The starting design was an 82-residue minibinder that laid its second and third helices against a helical surface of a Cullin-2-like protein from Amniota, possibly a single domain of it. All structures and effects of sequence changes were inferred by computation, not measured.

Target sequence: MSLKPRVVDFDETWNKLLTTIKAVVMLDYVERATWNDRFSDIYALCVAYPEPLGERLYMETKFFLENHVRHLHKTVLDSEEKVLVMYYRNWDEYSKGAEYMDCLYRYLNTQFIKKNKLTEADLQYGYGGVDMSEPLMEIGELALDMWRRLMIEPLQAALIRMLLCEIKK

Starting design: DDEEDEEFEEERNKFEKFMRKARGFGDADDEEVLEELEELLEKLEEALDEGEDDEELHELLAELIKFFLPFIEKREKREKKR

Modelled complex:
Amino acid sequence: MSLKPRVVDFDETWNKLLTTIKAVVMLDYVERATWNDRFSDIYALCVAYPEPLGERLYMETKFFLENHVRHLHKTVLDSEEKVLVMYYRNWDEYSKGAEYMDCLYRYLNTQFIKKNKLTEADLQYGYGGVDMSEPLMEIGELALDMWRRLMIEPLQAALIRMLLCEIKK
Amino acid sequence: DDEEDEEFEEERNKFEKFMRKARGFGDADDEEVLEELEELLEKLEEALDEGEDDEELHELLAELIKFFLPFIEKREKREKKR
Repeated sequence: MSLKPRVVDFDETWNKLLTTIKAVVMLDYVERATWNDRFSDIYALCVAYPEPLGERLYMETKFFLENHVRHLHKTVLDSEEKVLVMYYRNWDEYSKGAEYMDCLYRYLNTQFIKKNKLTEADLQYGYGGVDMSEPLMEIGELALDMWRRLMIEPLQAALIRMLLCEIKK
Repeated sequence: DDEEDEEFEEERNKFEKFMRKARGFGDADDEEVLEELEELLEKLEEALDEGEDDEELHELLAELIKFFLPFIEKREKREKKR
């Protein structure tokens, strides 16, 4: 393969990546060679010519995670009498998938997100003019933030009430 | 300020002690364990209602749910058998 700068088709690359990250979050099998190719695809997007595509990759990944968690939330609501079981099954699966996604996105996390992420030092030395729009998160953190905002916050009161009922029999 | 750190460590120690005690019983039918679980759930509900958004509280909720799953499944089997 040539070592020349590469023009990268974002849509084509993203479609391949999307197929793989769907499998990753569902803990479906992914061949090692496919995993390595997707790891390289993320790198290629981050260093793409004429302009890097890391920000676009981040936004598409964020939308994917939002939609996935919304789907999982609906499956919990639709389970009616098995809400506790479905919540935990989805949590167990999603949390493991989030760890795998964080690993797959290592290059984005270390080279794009960390460089643009606010630090406590920046806040201490940075003036009060810090941009308070949505902060960039490493992909594993982003996944758990989506779970918190879209799954836990809407359900936590109901989950606790159901557990209290289980204690009383 | 130093007291804040000590309270944090004490809360974590209480949680770890509780989970160890629950595992040591090995049976959710133990009335003492169920009373302690009820108190823990009520405190968790209070903390969440006050707007605390702590990852440790969310993990505690998940572990409590996990603890009850075998008992929920056991009860469902008895009801179907009858």

On binder helix 2, L37, E38, L41, L44, E45 and L48 followed the target helix running from Q156 to I167. On helix 3, L61, I65 and F68 covered target L159 and L163, while A62, I65, K66 and L69 met a patch formed by target L84, V85, Y87, Y88 and W91. Salt bridges at either end joined binder D53 to target R148 and binder R75 to target E166. Each variant introduced swaps into the binder, always starting from the best design so far.

## Variant 1

The swaps were L to F at position 34, E to Q at position 45 and L to I at position 48. If tested, this variant would be expected to trail the starting design. F34 leaned more fully on target I167, Q45 and I48 kept target I160 and Q156, and binder L41 picked up I160. These contacts did not explain the decline.

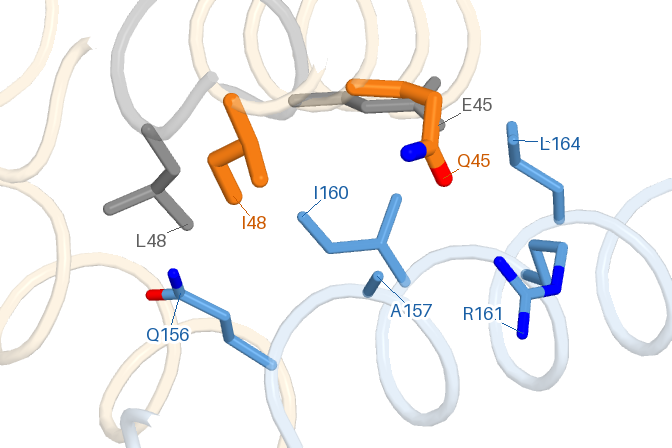
E to Q at position 45 and L to I at position 48 near target Q156 and I160, with old side chains gray, new ones orange and target residues blue. These views use one predicted model apiece and draw its polar contacts as dashes; a bond that most other predictions lack is treated as absent in the text.

## Variant 2

For E to N at position 38 with L to D at position 44, predicted affinity fell steeply. The old residues had rested on target I167 and I160, respectively, and the variant could not be placed reliably. A carboxylate against nonpolar I160 was a plausible cause, although the swaps were not separated.

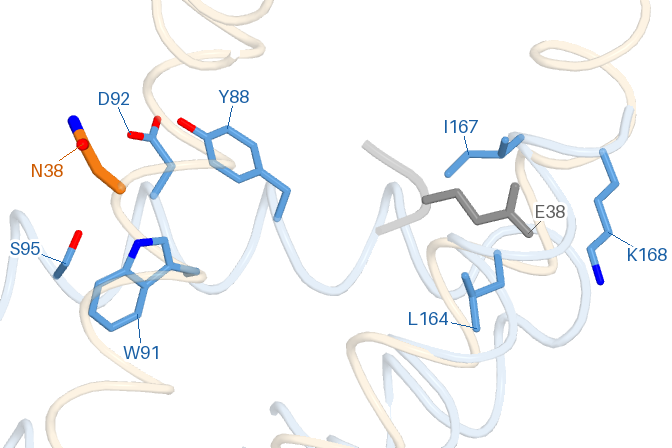
E to N at position 38, overlaid on the earlier pose, with target L164, I167 and K168.

## Variant 3

L to F at position 64 with L to R at position 69 appeared highly detrimental to modelled binding. Binder L64 had only grazed target L163, whereas L69 had covered target V85 and Y88. No dependable binding mode emerged, perhaps because charged arginine suited that hydrophobic patch poorly, or because phenylalanine needed more room.

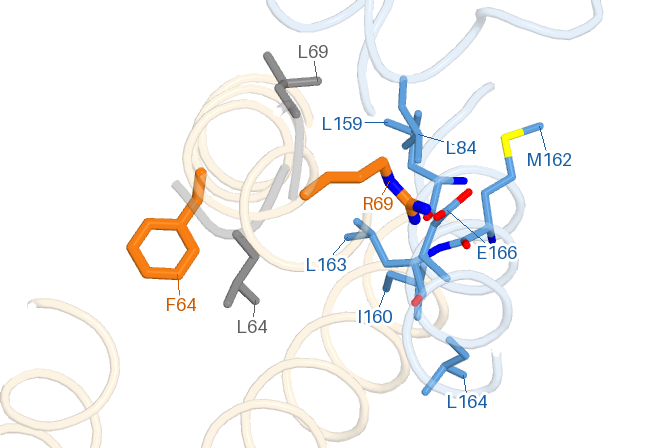
L to F at position 64 and L to R at position 69, overlaid on the earlier pose, with target L84, L159 and L163.

## Variant 4

Swapped into the starting design, L to V at position 34 and E to W at position 76 impaired predicted binding. The original residues had merely brushed target I167 and K82. Such light contacts offered little explanation for the loss, and the variant's placement was uncertain.

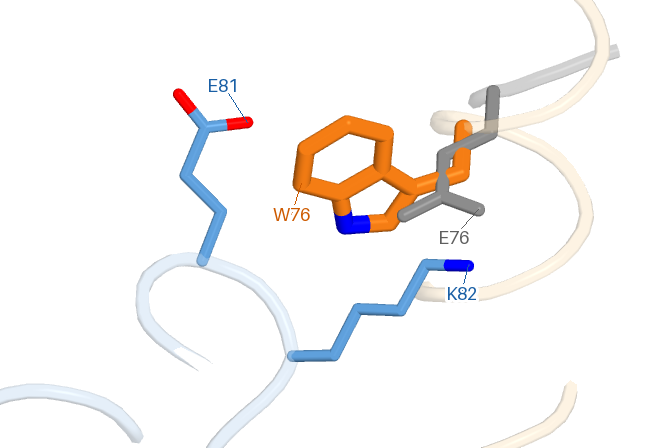
E to W at position 76 beside target E81 and K82.

## Variant 5

This entry combined E to Q at position 45, L to F at position 48 and K to V at position 66, and its computed effect was strongly unfavorable. The old side chains had met target I160, Q156 and Y88, respectively; their replacements could not be located with confidence. Valine, short and less suited to helices, may have failed to replace lysine's long chain against the tyrosine ring.

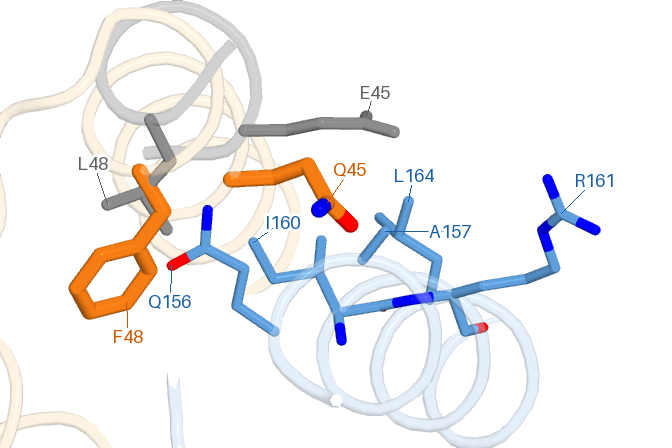
L to F at position 48 and E to Q at position 45, overlaid on the earlier pose, with target Q156, A157 and I160.

## Variant 6

Against the starting design, E to Q at position 42 with L to Y at position 44 was predicted to make a much poorer binder. E42 had skimmed target L164, and L44 had sat against target I160. The new interface was unresolved, but a large ring with a polar tip may have fitted badly in leucine's place.

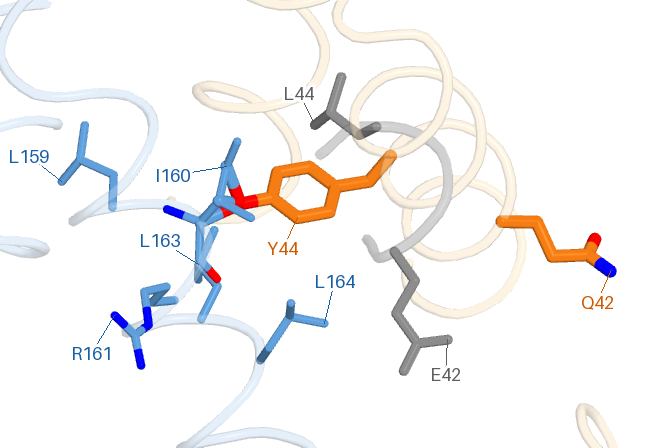
L to Y at position 44 and E to Q at position 42 near target I160 and L164.

## Variant 7

A test of L to I at position 41 with K to M at position 66 would be expected to put it behind the starting design. Binder L41 had touched target L163, L164 and I167, and K66 had lain against target Y88. Both replacements were hydrophobic, yet the docking became uncertain, suggesting that shape mattered as well as greasiness.

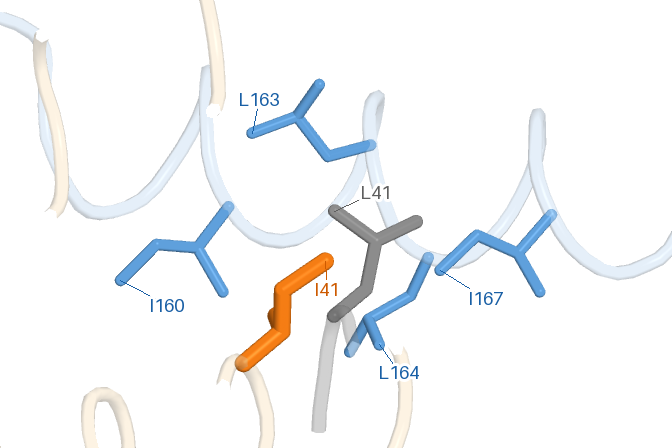
L to I at position 41 among target I160, L163, L164 and I167.

## Variant 8

For E to V at position 56 with I to L at position 65, the affinity prediction was a large decline. Binder E56 had no lasting partner, but I65 had spanned target L84, Y87, L159 and L163. No trustworthy complex was obtained. Moving the side chain's branch point at so central a position may have spoiled the fit, though the other swap could also have contributed.

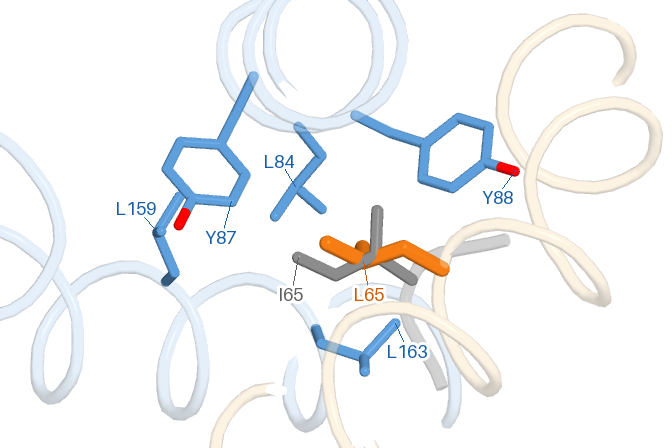
I to L at position 65 among target L84, Y87, L159 and L163.

## Variant 9

D to W at position 53, I to H at position 72 and E to W at position 76 appeared very damaging to predicted binding. Tryptophan could not keep the salt bridge from D53 to target R148, and histidine was more polar than the isoleucine that had met target L84 and E166. Either might have mattered, but the variant's orientation was too doubtful to tell.

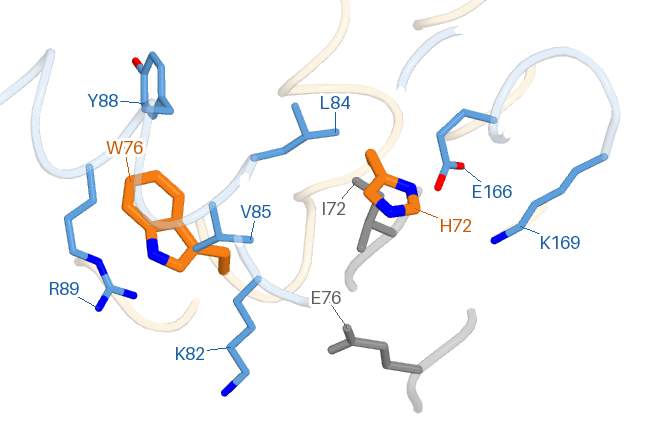
I to H at position 72 and E to W at position 76 with target K82, L84 and E166.

## Variant 10

Introduced together, L to M at position 41 and L to W at position 44 severely impaired modelled binding, so the starting design stayed in place. Between them, the leucines had covered target I160, L163, L164 and I167. The variant found no convincing seat, possibly because longer, bulkier side chains held helix 2 away from that ridge.

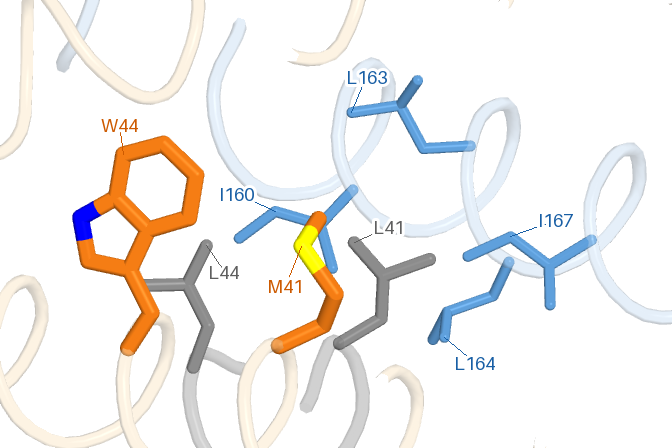
L to M at position 41 and L to W at position 44 with target I160, L163, L164 and I167.

## Variant 11

The entry pairing A to I at position 62 with F to Y at position 71 had a favorable computed effect on binding. Alanine had reached only target W91, whereas isoleucine also met Y87 and Y88. Binder H58 gained a hydrogen bond to Y87 and contact with W91 while leaving target R148. Binder E45 and I65 lost target I160 and L159, respectively.

Position 71 made no persistent contact either way, so better filling of the aromatic patch was the likelier explanation, though unproven. Both swaps were carried forward.

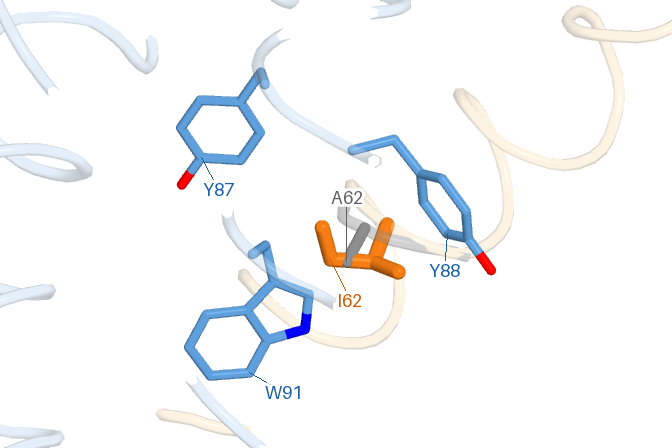
A to I at position 62 beside target Y87, Y88 and W91.

## Variant 12

Against the best design so far, L to Q at position 69, I to V at position 72 and R to K at position 75 were predicted to weaken binding greatly. Binder L69 had covered target V85 and Y88, I72 had met target L84 and E166, and R75 had paired with E166. The new arrangement was unreliable. As in variant 3, a polar residue at position 69 was one suspect.

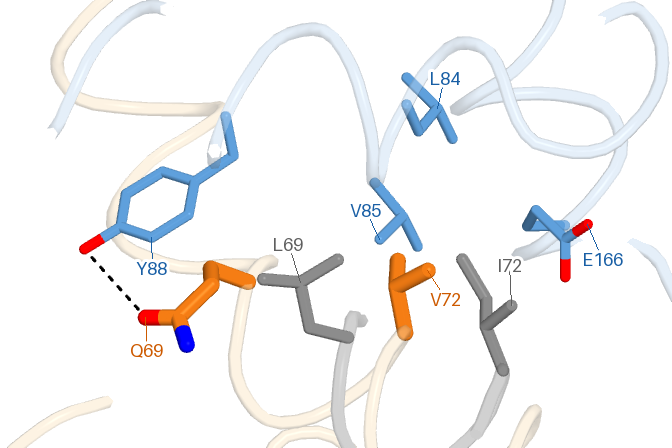
L to Q at position 69 and I to V at position 72 with target L84, V85, Y88 and E166.

## Variant 13

The swaps were L to A at position 41, L to V at position 48 and P to E at position 70. If tested, this variant would be expected to beat the best design so far. A41 kept only target L164, while V48 extended from target Q156 to A157 and I160. Binder E38, E42 and E45 gained target K168, L164 and I160, respectively, although I65 lost target L163 and I72 lost target L84 and E166.

Smaller side chains may have let helix 2 settle differently. Position 70 had no steady partner before or after, but removing a proline could have stabilized helix 3. All three swaps were kept.

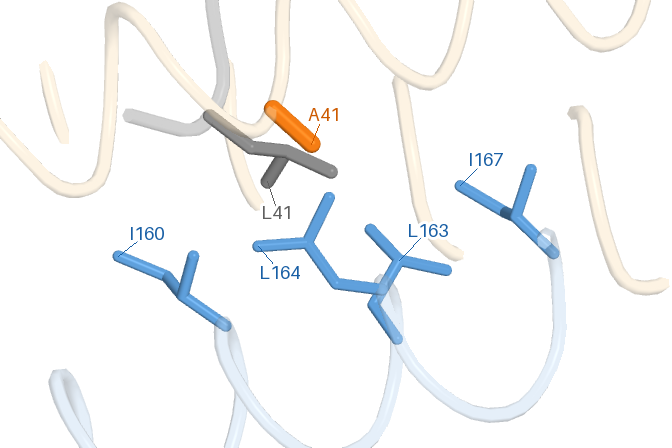
L to A at position 41 near target I160, L163, L164 and I167.

## Variant 14

With E to R at position 38 and D to N at position 54, predicted affinity stayed about level with the best design so far. E38's salt bridge to target K168 gave way to glancing contacts with target L164 and I167, and position 54 remained without a firm contact. The bridge therefore seemed dispensable. Neither swap was kept.

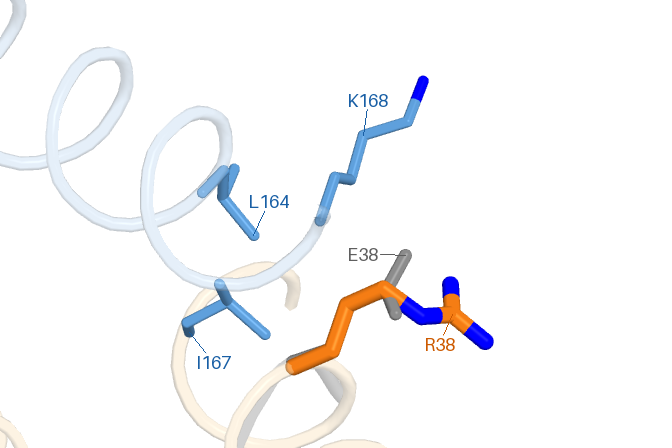
E to R at position 38 near target L164, I167 and K168.

## Variant 15

L to I at position 34 with E to P at position 38 appeared detrimental to computed binding. Position 34 lost its hold on target I167, and P38 met I167 instead of pairing with target K168. Since variant 14 had tolerated losing that bridge, helix strain from proline or the missing leucine contact seemed likelier causes.

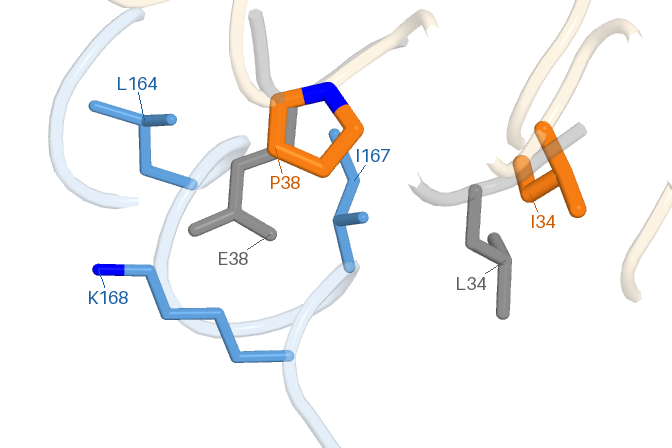
E to P at position 38 and L to I at position 34 near target I167 and K168.

## Variant 16

Placed in the best design so far, L to M at position 44 and L to I at position 69 reduced predicted binding. Position 44 still only grazed target I160, and position 69 still lay on target V85 and Y88, so the contacts left the decline unexplained.

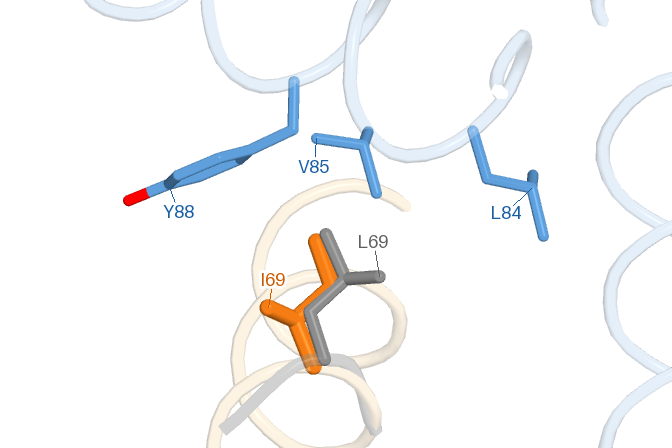
L to I at position 69 beside target L84, V85 and Y88.

## Variant 17

For the entry with E to R at position 42 and L to I at position 57, the modelled effect was favorable. R42 retained target L164, and I57 sat more firmly on target Q156. Binder D54 gained contact with target I152 and a backbone hydrogen bond to Q156, despite nearing the like-charged target E153. Binder V48 lost target Q156 and I160.

Closer seating of the start of helix 3 may have outweighed those costs. Both swaps were carried forward, with neither singled out as the cause.

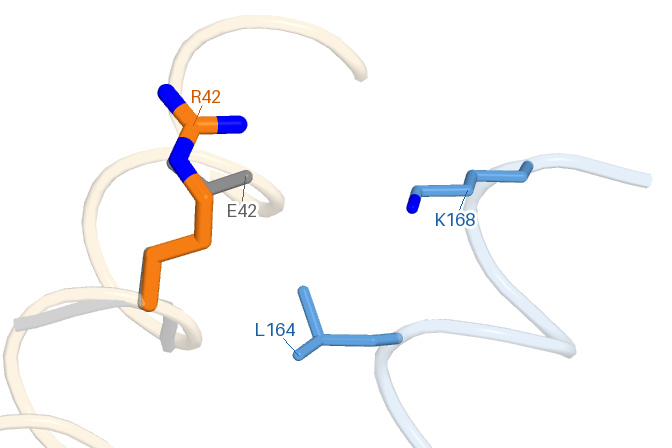
E to R at position 42 near target L164 and K168.

## Variant 18

Against the best design so far, E to Q at position 38 with I to K at position 65 was predicted to leave a far poorer binder. E38 had touched target K168 and I65 target L84, and the variant had no well-defined placement. Because position 38 had tolerated arginine, a charge at position 65, amid the hydrophobic interface, was the more probable problem.

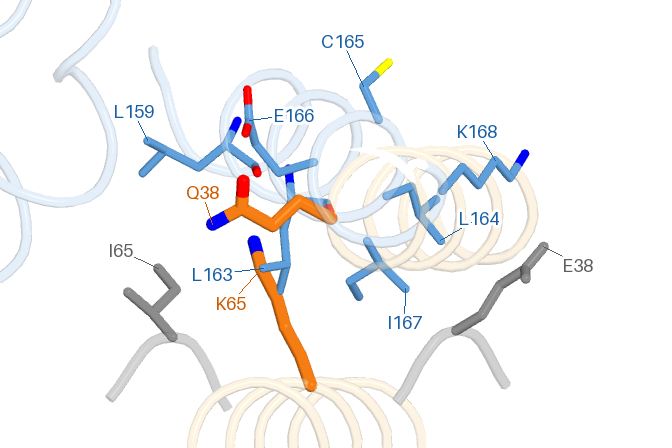
I to K at position 65 and E to Q at position 38, overlaid on the earlier pose, with target L159, L163 and K168.

## The final design and the target's preferences

Variant 17 was the best overall, with a confidently modelled interface and predicted binding far better than at the start. It carried the new residues A41, R42, V48, I57, I62, E70 and Y71.

Final design: DDEEDEEFEEERNKFEKFMRKARGFGDADDEEVLEELEELARKLEEAVDEGEDDEEIHELLIELIKFFLEYIEKREKREKKR

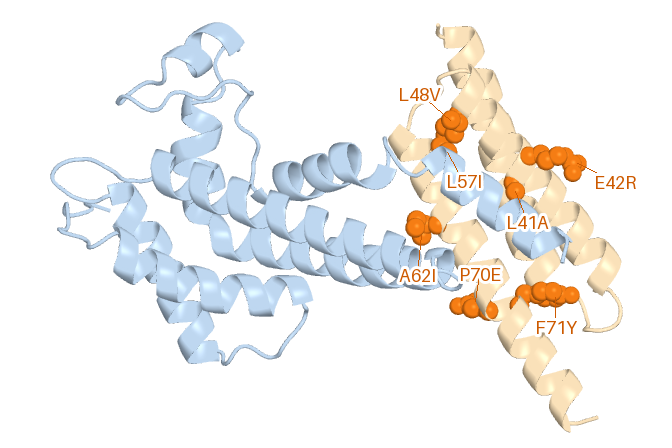
The whole final complex, with the target pale blue, the binder pale orange and side chains that differ from the start as orange spheres.

The predictions favored a largely hydrophobic face on binder helix 3. I62 filled the patch at target Y87, Y88 and W91, beside H58 and its hydrogen bond to Y87. Binder I65 and L69 covered target L84 and V85, and the long chain of K66 lay on Y88. Binder L61, L64 and F68 followed target L159, I160, L163 and I167, while I57 and backbone hydrogen bonds involving D54 and H58 engaged target Q156.

On helix 2, the favored combination had leucines at positions 34 and 37 against target I167, leucine at 44 against target I160, and small residues at 41 and 48. Charge seemed more negotiable at binder positions 38 and 42.

The predictions disfavored variants with charged or polar residues at binder positions 44, 65 or 69, aromatic bulk at 44 or 48, or proline at 38. Even exchanges between leucine and isoleucine at 41, 65 and 69 accompanied losses. Since every swap came with others, these preferences were inferred from combinations, but together they favored unbroken helices presenting closely fitted aliphatic side chains to the target's nonpolar surface.